Designing a minibinder against an ABM domain-containing protein

The site on this target mixes exposed nonpolar side chains with acidic and basic ones, spread across helix and strand. A binder has to cover the greasy parts without crowding them, while leaving nearby charges either paired or in contact with water.

The target is an ABM domain-containing protein from the Terrabacteria group, possibly one domain of a longer chain: MAIAIIADVPGQTKEGYEQTIRLLGDALKEAHGFIMHFSYPVEGGWHVVEVWESSRDAAEWFARHVHPNLPPDIKPERHVQELHTLIRR

The starting design is a helical minibinder of 66 residues: SREERIMNLLLIYDDFYYLAREIKKGGSSEEALRKLAYRLYKEAKENGVDLDEEDLDEIYEVMKEL

Every structure and binding effect described here comes from computation, not from experiment. All mutations are in the binder, and each mutant is made from and compared with the running best, initially the starting design.

What do E3R and L11I do together? Both sit in helix 1, where E3 forms a salt bridge with target R56, and L11 nestles among target I5, S55, A58, A59, F62 and V80.

Result: The pair is predicted to diminish binding, and no reliable pose emerges. Arginine may repel target R56, or the branched isoleucine may fit poorly, but the two effects cannot be separated.

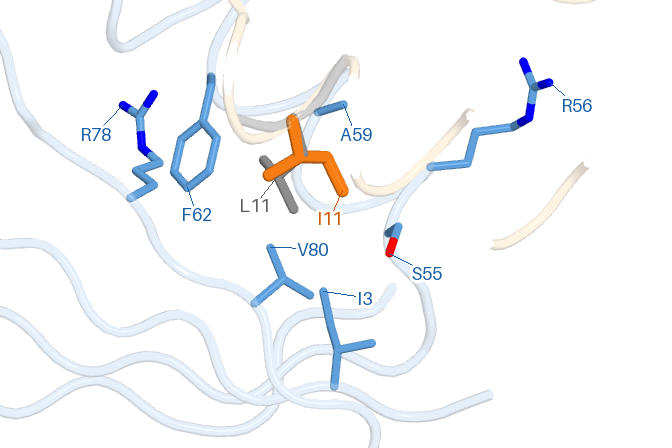
L11I overlaid on the earlier pose near target F62 and V80, with the old side chain gray, the new one orange and target residues blue. Throughout, dashed lines are the polar contacts of just the one model drawn; the description keeps to bonds found in a majority of the models.

How does Y17F with E31K fare? Y17, in helix 2, rests on target A59 and A63 and hydrogen-bonds to target E60. E31, in helix 3, has no lasting target contact.

Result: The changes are predicted to be tolerated, and the running best stands. F17 lies against all three target residues and K31 makes no steady contact, suggesting that the tyrosine hydroxyl is dispensable.

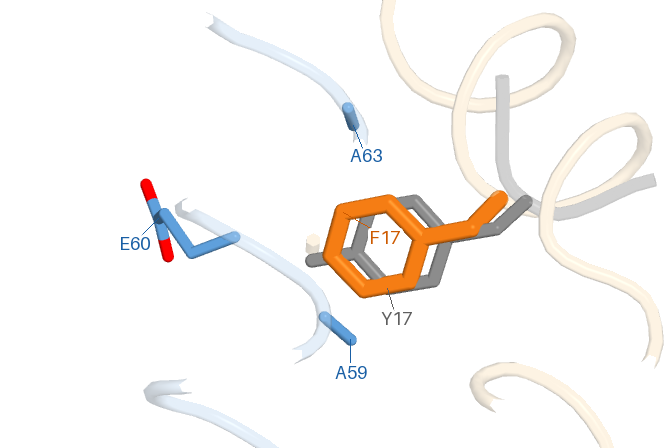
Y17F beside target A59, E60 and A63.

What about L11G with Y17A? These remove the leucine from its cluster around target F62 and the ring from target A59 and A63.

Result: This is a predicted loss, with no trustworthy pose. Both mutations give up nonpolar surface, and glycine may also loosen helix 1.

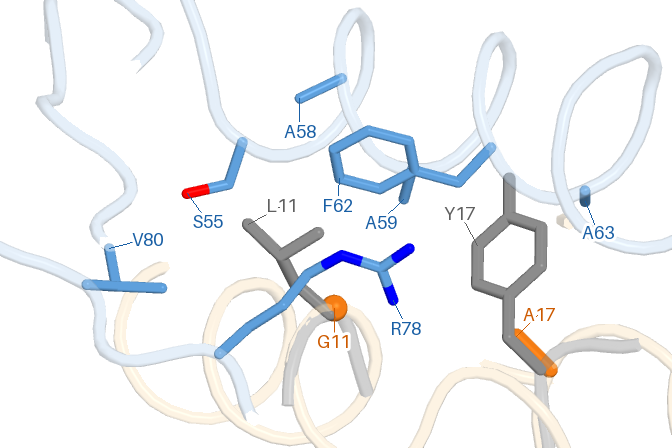
L11G and Y17A overlaid on the earlier pose near target A59, F62 and A63.

What follows from I12D with R21L? I12, in helix 1, touches target V80, while R21, in helix 2, pairs with target E60.

Result: The mutant is expected to be a weaker binder, and its placement is uncertain. A charge beside a valine could be costly, though neither mutation is tested alone.

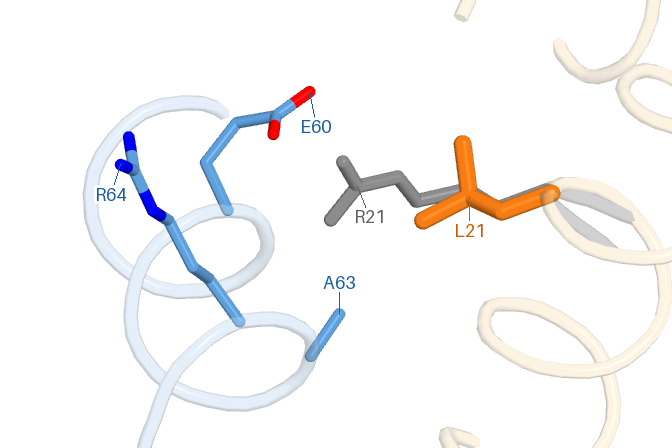
R21L overlaid on the earlier pose near target E60, A63 and R64.

How do N8L and Y18F compare? N8, in helix 1, hydrogen-bonds to target S55 and E82 and touches target V80. Y18, in helix 2, leans on target H67.

Result: The prediction is essentially unchanged, so neither is kept. Without a dependable pose, there is little to say about the chemistry.

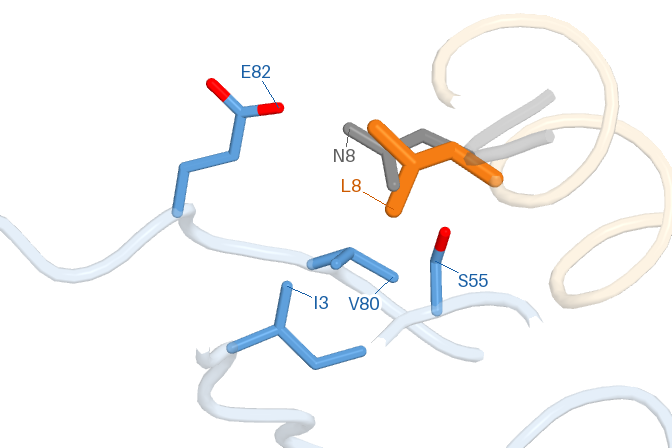
N8L beside target I3, S55, V80 and E82.

What happens with D14E and Y17W, which enlarge two side chains in helix 2? D14 forms a salt bridge with target R78, and Y17 covers target A59 and A63.

Result: The mutant comes out level in the prediction and is not adopted. It retains an acid and an aromatic ring, but the pose is too uncertain to show whether they keep their partners.

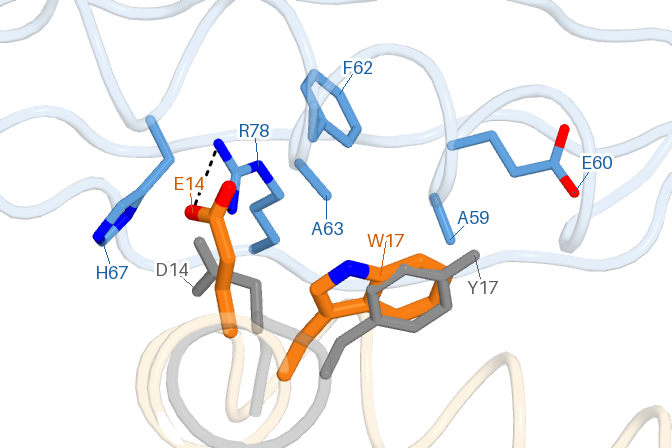
Y17W and D14E near target A59, A63 and R78.

What is the effect of I12W with D15Y? I12 contacts target V80, and D15, in helix 2, pairs with target K75.

Result: These mutations are predicted to be damaging, and no convincing pose is found. Added bulk or the loss of the charge pair could be responsible.

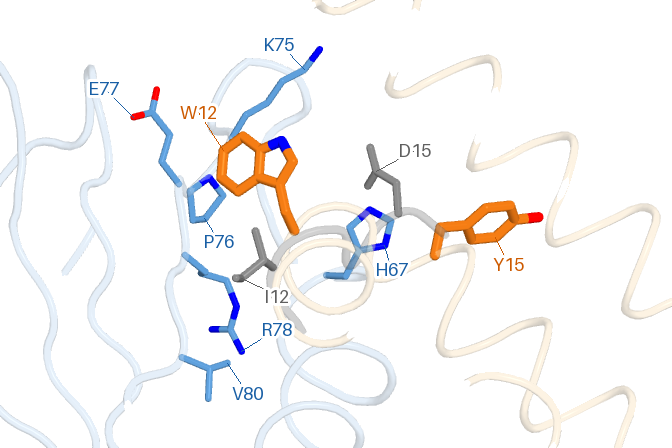
I12W and D15Y near target K75, R78 and V80.

What do E4Q and R21V bring? E4, in helix 1, lies near the like charge of target E82, and R21 has its salt bridge to target E60.

Result: The pair is predicted to boost binding greatly, and becomes the running best. Q4 hydrogen-bonds to target S55, and V21 packs against target R64. Binder L11, D14 and Y18 gain contacts with target R78, F62 and P68, respectively, while binder N8 loses its bond to target E82. Replacing a long charged side chain with compact valine may let helix 2 settle closer, although this mutant cannot apportion the credit.

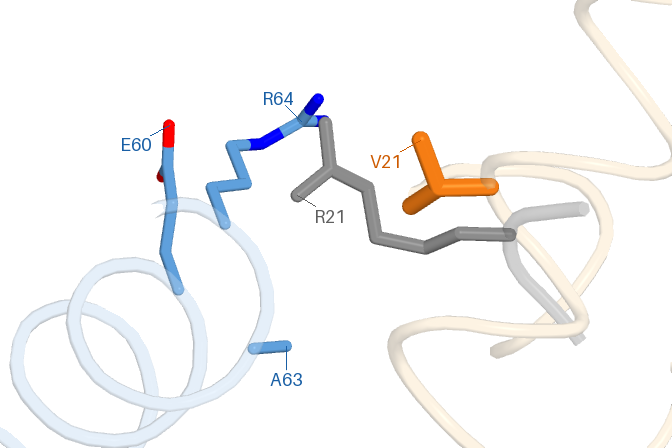
R21V beside target E60, A63 and R64.

Does E65G matter? E65, in helix 4, only grazes target R56.

Result: The mutant comes out behind in the prediction. G65 grazes the same residue, so the contacts offer no explanation. Glycine may destabilize the helix.

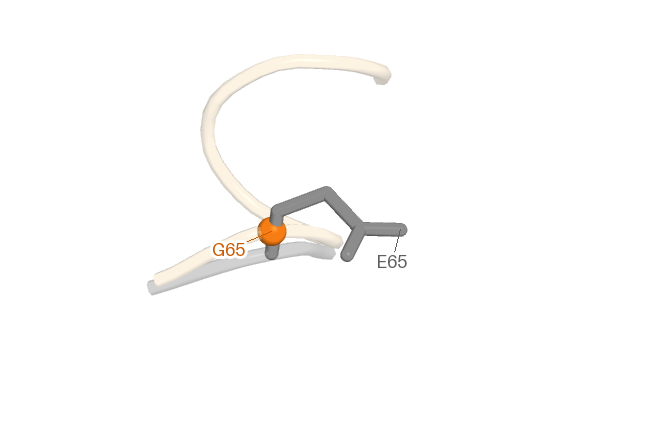
E65G, with no target residue close enough to be drawn.

How does Q4R with Y18N turn out? Q4 hydrogen-bonds to target S55, and Y18 now covers target H67 and P68.

Result: Binding is predicted to diminish. R4 touches target M1 and forms a salt bridge with target E82, but N18 keeps only target H67. Binder L11 and D14 also lose their packing on target R78 and F62, which the new charge pair apparently cannot offset.

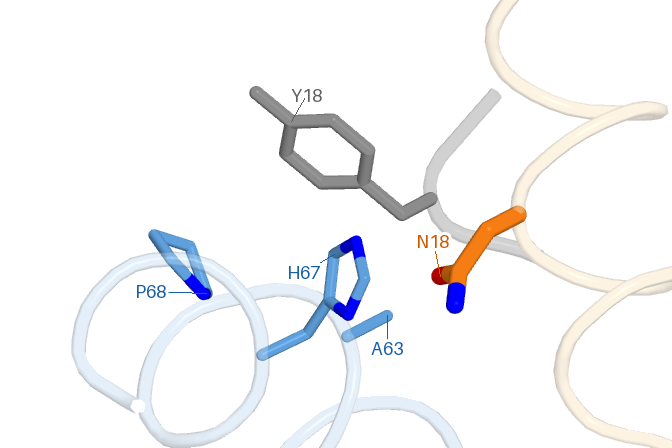
Y18N in the double mutant, beside target A63, H67 and P68.

What does Y18N do alone, replacing the ring on target H67 and P68 while leaving Q4 in place?

Result: This too is a predicted loss. N18 hydrogen-bonds to target H67 but no longer reaches target P68, and the same contacts of binder L11 and D14 disappear. The broad ring probably helps seat the whole interface.

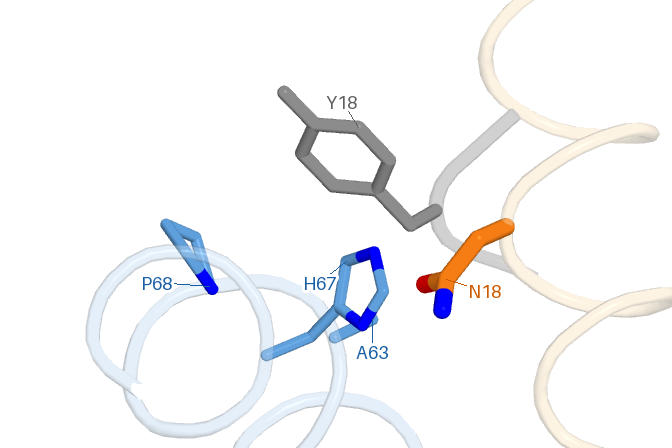
Y18N alone, beside target A63, H67 and P68.

What happens with D14A? The aspartate lies against target F62 and A63 and pairs with target R78.

Result: The mutant is expected to be a much weaker binder. A14 keeps both packing contacts but cannot form the salt bridge, and binder L11 and Y18 lose touch with target R78 and P68. The charge pair likely holds the arginine in place and anchors helix 2.

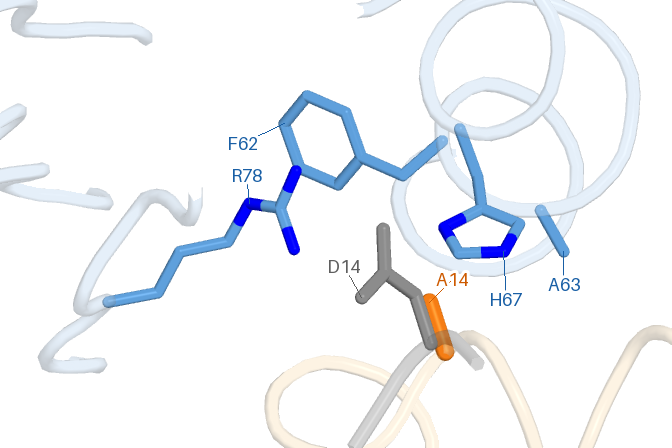
D14A beside target F62, A63 and R78.

What does the extra methylene of N8Q do? In the running best, N8 hydrogen-bonds to target S55.

Result: The mutation is predicted to be advantageous and joins the running best. Q8 packs on target V80 and hydrogen-bonds to target E82, while binder Q4 and I12 lose their contacts with target S55 and V80. The longer amide may reach the strand more comfortably, since asparagine made the same contacts in less favored designs.

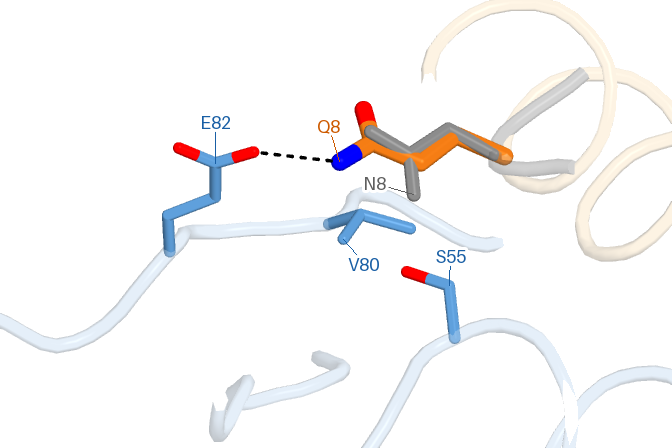
N8Q beside target S55, V80 and E82.

What about Q4E, which restores the original residue? With Q8 present, Q4 has no steady target contact.

Result: This is a predicted gain, and the mutant becomes the running best. E4 hydrogen-bonds to target S55, which seems to outweigh its closeness to the like charge of target E82. The reversion also suggests that R21V drove the earlier large gain, although the neighboring residue at position 8 has since changed.

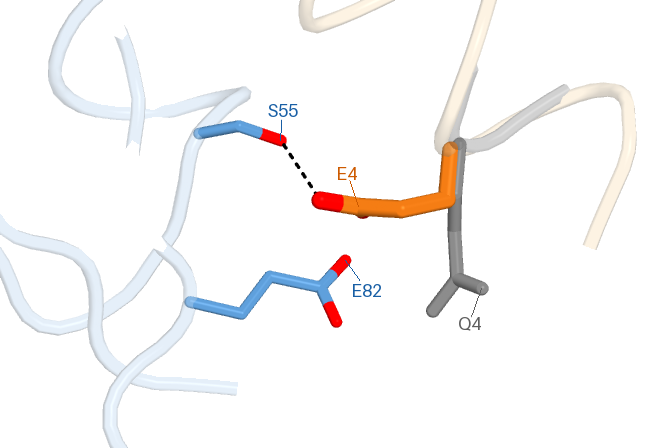
Q4E beside target S55 and E82.

How does Y18R fare? The tyrosine now spans target A63, H67 and P68.

Result: The arginine mutant comes out behind in the prediction. R18 touches all three and adds a hydrogen bond to the backbone of target A63, so lost contacts do not explain it. A rigid aromatic ring may suit this surface better than a flexible, charged chain.

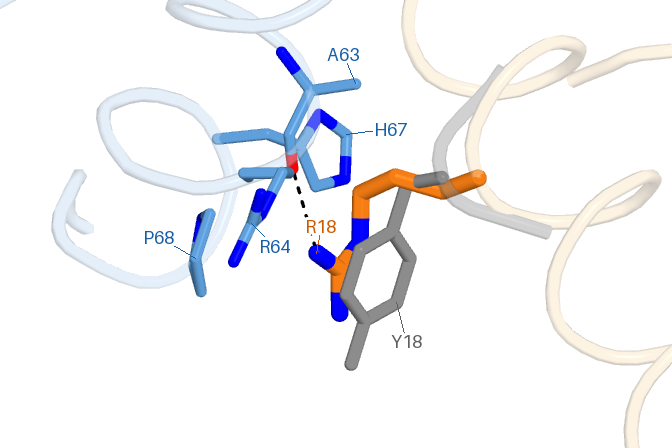
Y18R beside target A63, R64, H67 and P68.

What does L11F do? The leucine is surrounded by target I5, S55, A58, A59, F62, R78 and V80.

Result: It is predicted to be severely damaging, and no reliable pose remains. The phenyl ring is probably too large for this pocket.

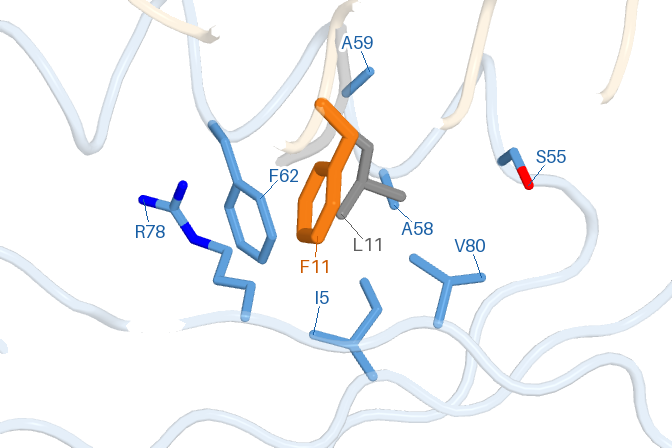
L11F among target I5, A58, F62, R78 and V80.

The best design overall differs from the start by N8Q and R21V. It is expected to be a much stronger binder, and its interface is modelled with confidence: SREERIMQLLLIYDDFYYLAVEIKKGGSSEEALRKLAYRLYKEAKENGVDLDEEDLDEIYEVMKEL

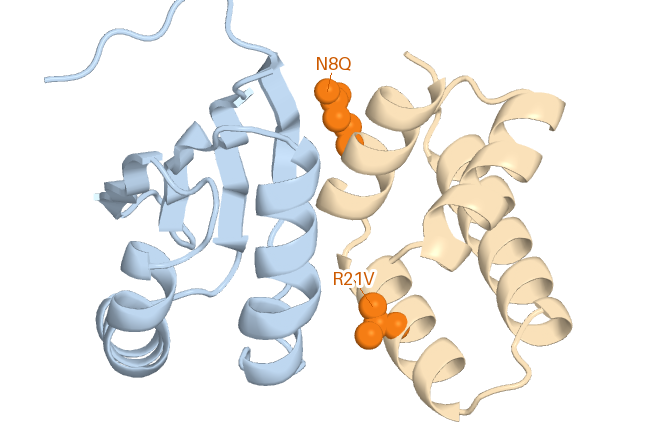
The final complex, with the target pale blue, the binder pale orange and the side chains that differ from the start as orange spheres.

The predictions favor a binder anchored by leucine at position 11, in the pocket around target F62, and an acid at 14, paired with target R78. Aromatic rings suit position 17, over target A59 and A63, and position 18, over target H67 and P68. Compact valine is favored at 21, against target R64. Along helix 1, glutamine at 8 reaches target V80 and E82, and glutamate at 4 bonds to target S55, while binder E3 and M7 contact target R56.

The predictions argue against phenylalanine at 11, alanine at 14, asparagine or arginine at 18, and glycine at 65. Smaller or β-branched residues at 11 and charge or bulk at 12 also look unfavorable, though they appear only in double mutants. Here, an added hydrogen bond or salt bridge is no guarantee of a predicted gain, especially when it comes at the cost of a well-seated side chain.